The surface we are looking at is mostly helical, with a few strand residues and loops alongside, and it mixes greasy side chains with charged ones. It belongs to a bacterial bifunctional deaminase-reductase C-terminal domain-containing protein from Candidatus Roizmanbacteria.

Here is the target: MKVVLALAASIDGKITKWDDIQDPYKWTSKEDKHFFGSLIKKSDVMIMGSGTYTAVKGNLNLNLSLLRIVLTRTPDKYKNDEKPGQLEFTDLSPKALLTKLEKVNAGQVLLAAGSKLTSEFMQQGLVDEFFLTIEPKIFGTGKSMFEDRVLDIGLKFVKIKKLNDAGTLLVHYKK

And here is the starting design, a 66-residue minibinder: SKINEFANEALEVLEKGGVEAVKEFAEKNGYEKLFAKIEDLMDEDLDEEEEIEELEDLAYYYMYPR

Modelled complex:
Amino acid sequence: MKVVLALAASIDGKITKWDDIQDPYKWTSKEDKHFFGSLIKKSDVMIMGSGTYTAVKGNLNLNLSLLRIVLTRTPDKYKNDEKPGQLEFTDLSPKALLTKLEKVNAGQVLLAAGSKLTSEFMQQGLVDEFFLTIEPKIFGTGKSMFEDRVLDIGLKFVKIKKLNDAGTLLVHYKK
Amino acid sequence: SKINEFANEALEVLEKGGVEAVKEFAEKNGYEKLFAKIEDLMDEDLDEEEEIEELEDLAYYYMYPR
């Protein structure tokens, strides 16, 4: 089983352009969009936090090829939203959830979460591969990739690729 | 959103009839502007297989918000 994190950020580490949350990934290059789409195609499971779920639930599309799991402290609050095999809610710890997914032979697990859940997975050493798209932009303000907390996490370099003439970079790190 | 809905339906249409079928579906169902938005994100001078793959990647991108 492989846990994959993928983020697109400006040079100054922003994942949103200022406070534009209506279409938060509108600003990224077409090459980033193609790459992220290819990761979703390869994934069996997508994990998100309840904050992310609440923000997108009116626009979610569900299908049988991808299982979405929402990590929440209050899964009973979402009982009427559940669709077994497509959309599930759990109060399991990140580690307990991943252990459960490993037992059912999940291949690739995509972490699609806000800075809090992303920071928790990284801090516990639960991310196997990190793909970072760096766009040649500086926003100054916006949401950061990781929560403002003490982190001291080293990763191993695998590969870097220039995706376009504008200078979009895709960096591949691993645990 | 409407682009999420279009992207999801487009995957089924794409499998059956390729990019031209998706274009016709979009025109018939009022998704012309959404299809144009996706098409603007595709590379130029693609062969048929490349067009299908890129449209598929973009459809997956829009079905599953980051």

Every structure and every verdict on binding comes from computation, with nothing measured at the bench. Each round mutates the baseline, our best design so far. At the outset, the binder has no reliable placement on the target.

Round one is N4M/D57I, and predicted binding stays about the same. Two polar side chains, in the binder's first and fourth helices, become hydrophobic. The binder still finds no definite position, so we keep the starting design.

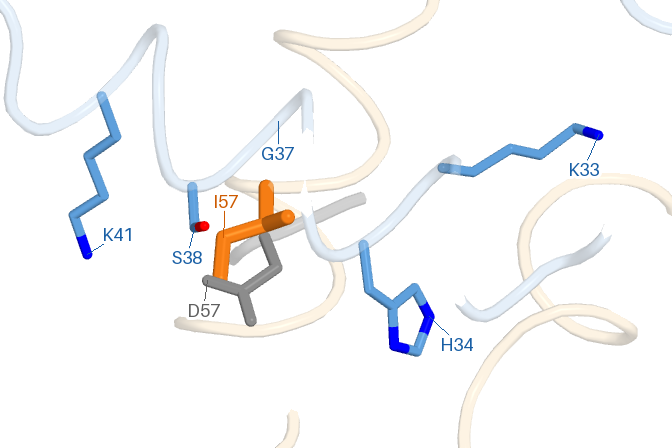
D57I near target Lys33, His34, Gly37, Ser38 and Lys41, with the old side chain gray, the new one orange and the target's residues blue. Each close-up shows one of several predicted models, with close polar atoms joined by dashes; only those that persist from model to model count as bonds in the text.

Round two, L41D/Y64F, is predicted to stabilize the complex. Now we can see an interface. Asp41, in the binder's third helix, rests against target Lys30 and Lys33, with a salt bridge to Lys33 and a backbone hydrogen bond to His34. The binder's loop residue Phe64 nestles among target Ile40, Met46, Leu64, Leu66 and Arg68. An acid beside lysines makes sense, as does shedding a hydroxyl in greasy surroundings, though we cannot divide the credit. This is our new baseline.

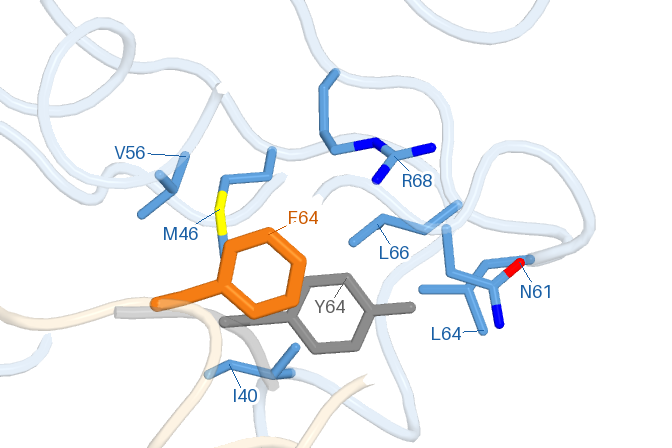
Y64F among target Ile40, Met46, Val56, Asn61, Leu64, Leu66 and Arg68.

With E12K/D41T, in round three, the design is predicted to bind more weakly. Its placement becomes uncertain again. Binder Glu12 has no steady target contact to lose, whereas threonine at 41 cannot keep the salt bridge to target Lys33, making it the likelier culprit. We keep neither.

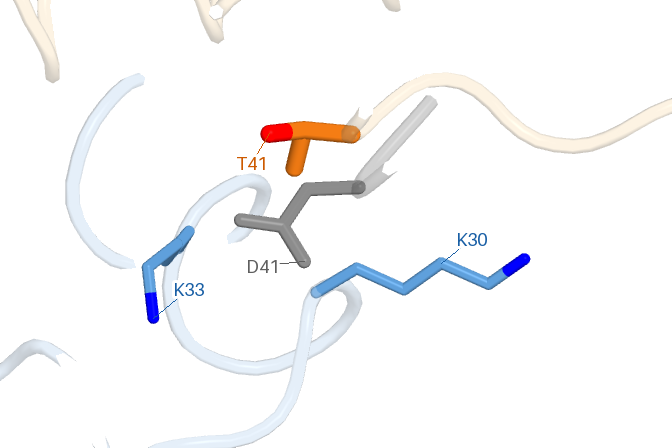
D41T beside target Lys30 and Lys33.

Round four tries L58F/Y61W, which is predicted to destabilize the complex severely. In the baseline's fourth helix, Leu58 lies against target Lys33 and His34, and Tyr61 against target Tyr25, Lys33 and Phe36. Both side chains grow, and the binder no longer settles. Perhaps there is too little room at one or both sites. The baseline stands.

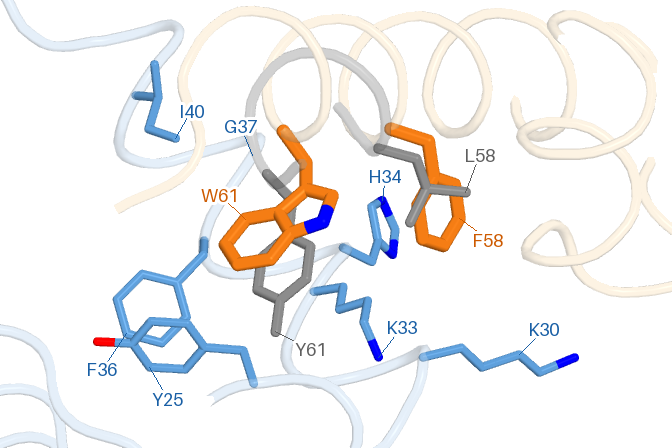
L58F/Y61W with target Tyr25, Lys30, Lys33, His34, Phe36, Gly37 and Ile40.

In round five, M63E alone gives weaker predicted binding. Met63, in the binder's fourth helix, only grazes target Val56 and Leu64, yet with glutamate the binding arrangement is no longer clear. A charge may be costly beside those hydrophobic residues. Methionine stays.

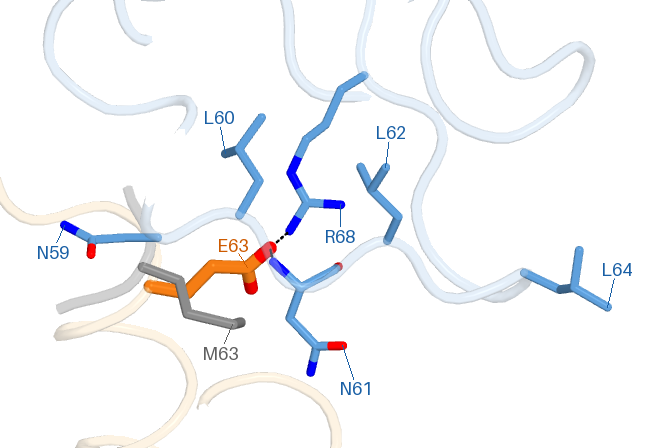
M63E near target Asn59, Leu60, Asn61, Leu62, Leu64 and Arg68.

For round six we have F64E/R66L, and the design is predicted to bind far more weakly. Binder Phe64 gives way to a charge in its largely hydrophobic site. The binder's tail residue Arg66, which lies against target Leu7 and Phe36 and pairs with Asp32, loses its charge. Either could explain why no dependable complex emerges, and both are dropped.

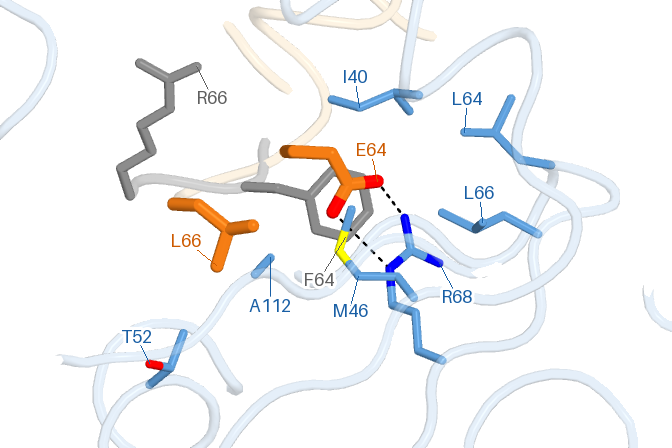
F64E/R66L with target Ile40, Met46, Thr52, Leu64, Leu66, Arg68 and Ala112.

Round seven takes D57I by itself, and it is predicted to stabilize the complex. Binder Asp57 sits against target His34, Gly37 and Ser38 and forms a salt bridge with Lys41. Isoleucine keeps only His34 and Gly37, but plausibly covers them better, since an acid is costly to shield from water. Elsewhere, binder Asn8 reaches target Leu60, binder Tyr61 gains a hydrogen bond to target Thr28, and binder Asp43 escapes a like-charge encounter with target Glu31, although binder Leu58 leaves target Lys33. We carry Ile57 forward. In round one, it presumably lacked a settled interface to improve.

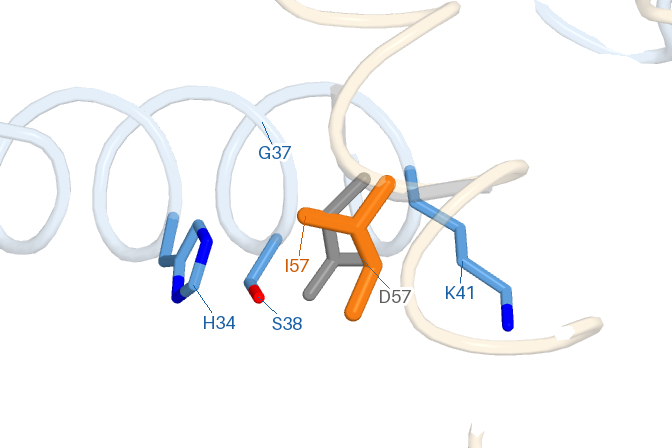
D57I against target His34, Gly37, Ser38 and Lys41.

Round eight, K37M/L58Q, is predicted to destabilize the complex sharply. In the baseline, Lys37 of the third helix leans on target Tyr25, and binder Leu58 on target His34. The variant has no trustworthy placement. I suspect the polar glutamine replaces leucine poorly, but the mutations are not separated, and neither is kept.

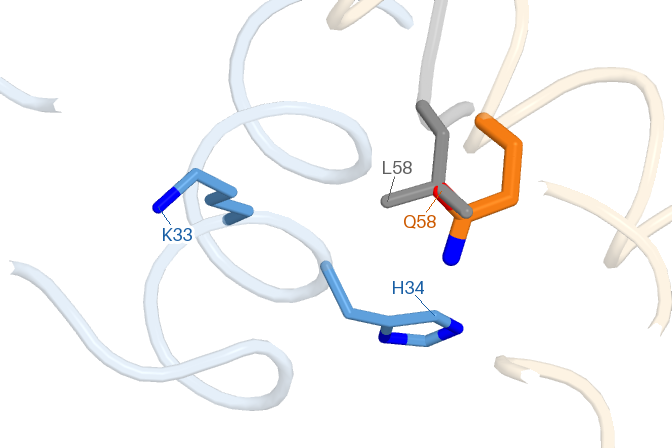
L58Q beside target Lys33 and His34.

Y61K, in round nine, brings much weaker predicted binding. Binder Tyr61 contacts target Tyr25, Lys33 and Phe36 and hydrogen-bonds to Thr28. Lysine removes the ring and puts a positive charge near a target lysine, which probably explains why the binder loses its footing. Tyrosine remains.

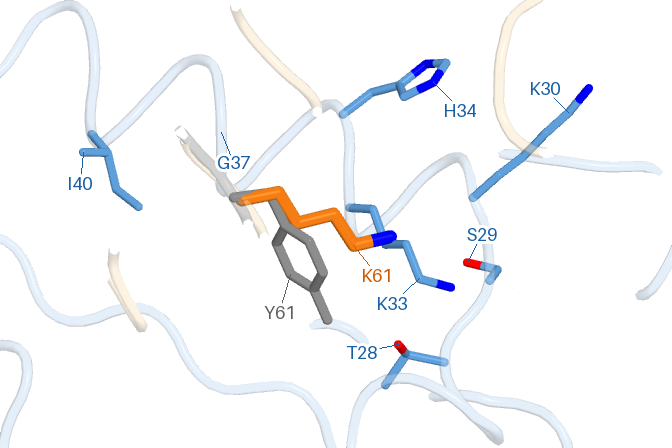
Y61K laid onto the earlier design's pose, with target Thr28, Ser29, Lys30, Lys33, His34, Gly37 and Ile40.

Round ten is N8S/E54Q, and this design is predicted to bind more tightly. In the binder's first helix, Asn8 touches target Asn59, Leu60 and Asn61, with hydrogen bonds to the backbone of both asparagines. Serine keeps just the bond to Asn59. In the fourth helix, Gln54 brushes target His34, as the glutamate does. Binder Lys37 gains a salt bridge to target Asp23, while binder Tyr61 loses its bond to target Thr28. These contacts do not clearly explain the gain, but both mutations join the baseline.

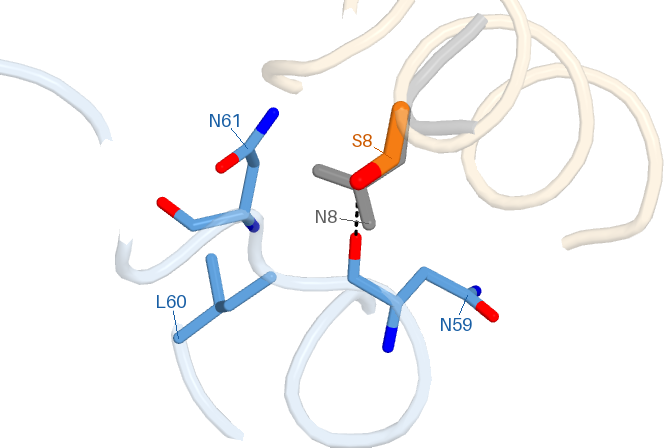
N8S beside target Asn59, Leu60 and Asn61.

In round eleven, M42Q/P65H is predicted to destabilize the complex greatly. Both are binder loop positions. Met42 lightly touches target Lys30 and His34, and Pro65 rests on target Thr52 and Val56. The variant cannot be placed with confidence, possibly because proline's rigid ring helps shape the tail around binder Phe64. We discard the pair.

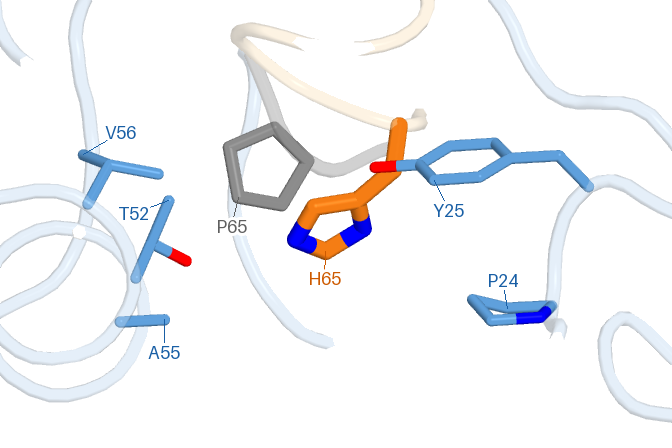
P65H laid onto the earlier design's pose, with target Pro24, Tyr25, Thr52, Ala55 and Val56.

Round twelve brings N4M/A59L and tighter predicted binding. Binder Asn4 only skims target Tyr25, Ala55, Val56 and Asn59, whereas methionine settles against Val56 and Asn59, as a flexible hydrophobic chain might. Binder position 59, in the fourth helix, has no steady target contact either way. Meanwhile, binder Ser8 gains a backbone hydrogen bond to target Asn61, and binder Gln54 and Phe64 close in on target His34 and Leu64, respectively. We adopt both mutations.

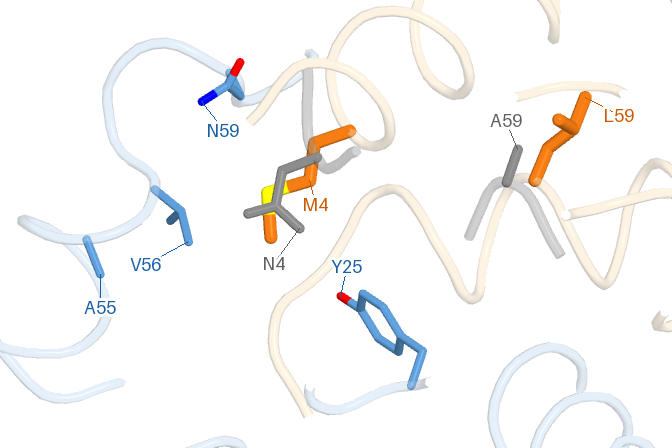
N4M/A59L with target Tyr25, Ala55, Val56 and Asn59.

K37I/D47S, round thirteen, is predicted to stabilize the complex. Binder Lys37 by now makes only glancing contact with target Asp23, while isoleucine lies against target Tyr25, a natural partner for a hydrophobic side chain. Binder loop position 47 makes no lasting contact before or after. Binder Tyr62 and Pro65 lose target Lys33 and Thr52, respectively. Ile37 may supply the gain, though the methionine variant in round eight warns us that hydrophobicity here is no guarantee. Both enter the baseline.

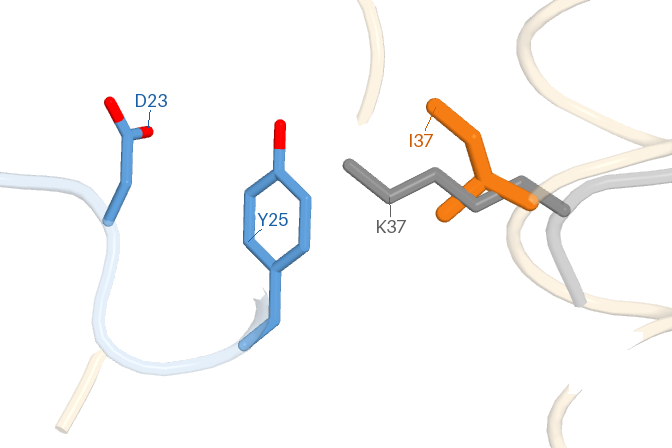
K37I near target Asp23 and Tyr25.

With I57Y/F64V in round fourteen, the design is predicted to bind much more weakly. Binder Tyr57 keeps target Gly37 and reaches Ser38 and Lys41, but gives up His34. Binder Val64 retains target Ile40 and Met46 but loses Leu64 and Leu66, suggesting an underfilled site. Binder Pro65 regains target Thr52, and binder Met4 loses target Asn59. The baseline is unchanged.

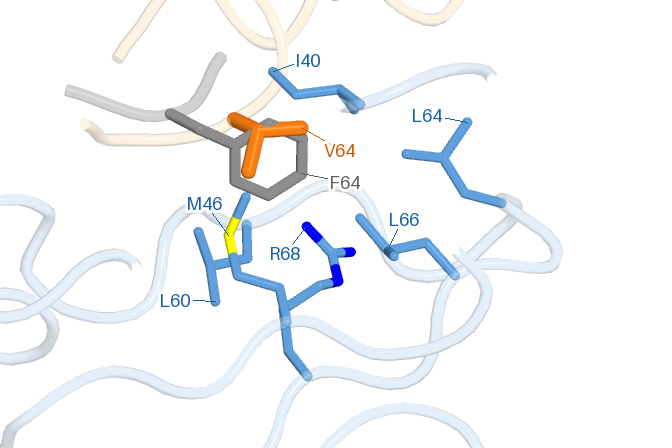
F64V among target Ile40, Met46, Leu60, Leu64, Leu66 and Arg68.

Round fifteen, S8T/Y61L, is predicted to destabilize the complex markedly. Binder Thr8 adds contacts with target Asn59 and Asn61. Binder Leu61 keeps the tyrosine's partners and adds target Gly37, and new backbone hydrogen bonds form to target Tyr25. However, binder Ile3 and Ile37 both leave that tyrosine, and binder Asp41 no longer rests on target Lys30. My reading is that new contacts cannot make up for the disturbed packing. We keep neither.

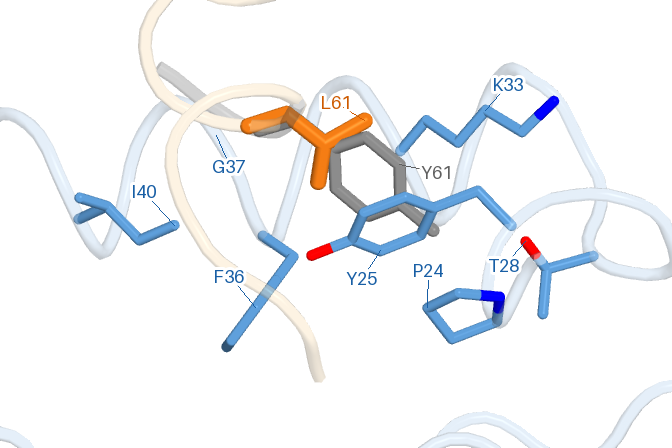
Y61L with target Pro24, Tyr25, Thr28, Lys33, Phe36, Gly37 and Ile40.

In round sixteen, E5S/E56D leaves predicted binding essentially unchanged. Ser5, in the binder's first helix, turns a faint contact with target Asn59 into a hydrogen bond. Asp56, in the fourth, keeps the salt bridge to target Lys41 but loses the longer glutamate's packing. Small gains and losses elsewhere seem to cancel, and the baseline holds.

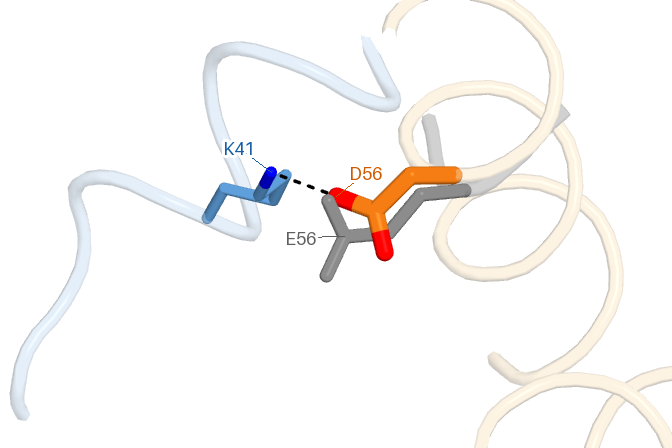
E56D beside target Lys41.

So the best design comes from round thirteen. It carries N4M/N8S/K37I/L41D/D47S/E54Q/D57I/A59L/Y64F, has a confidently modelled interface, and is predicted to bind far more tightly than the start.

Here is its sequence: SKIMEFASEALEVLEKGGVEAVKEFAEKNGYEKLFAIIEDDMDEDLSEEEEIEQLEILLYYYMFPR

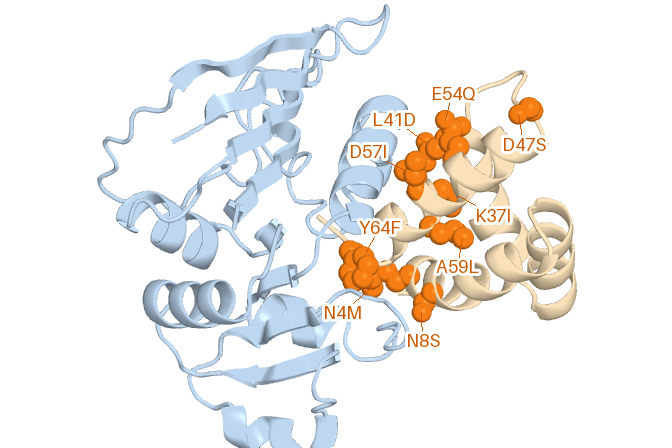
The whole final complex, target pale blue and binder pale orange, with side chains that differ from the start as orange spheres.

What does this target want? The predictions favor a binder whose fourth helix and tail carry the interface: Phe64 in the target's site formed by Ile40, Met46, Leu64 and Leu66, Tyr61 against the target's Tyr25 and Phe36, and Ile57 and Leu58 against its His34. Hydrophobic support comes from binder Ile3 and Ile37 at target Tyr25, and binder Met4 and Pro65 at target Val56. For charge, they favor binder Asp41, Asp43 and an acid at 56 facing target Lys33, Lys30 and Lys41, respectively, with binder Arg66 facing target Asp32.

The clearest things to avoid are lysine at binder position 61 and glutamate at 63, each tested alone. The paired mutations also caution against shrinking or charging binder Phe64, resizing Tyr61, replacing Leu58 or Pro65, and neutralizing Asp41 or Arg66.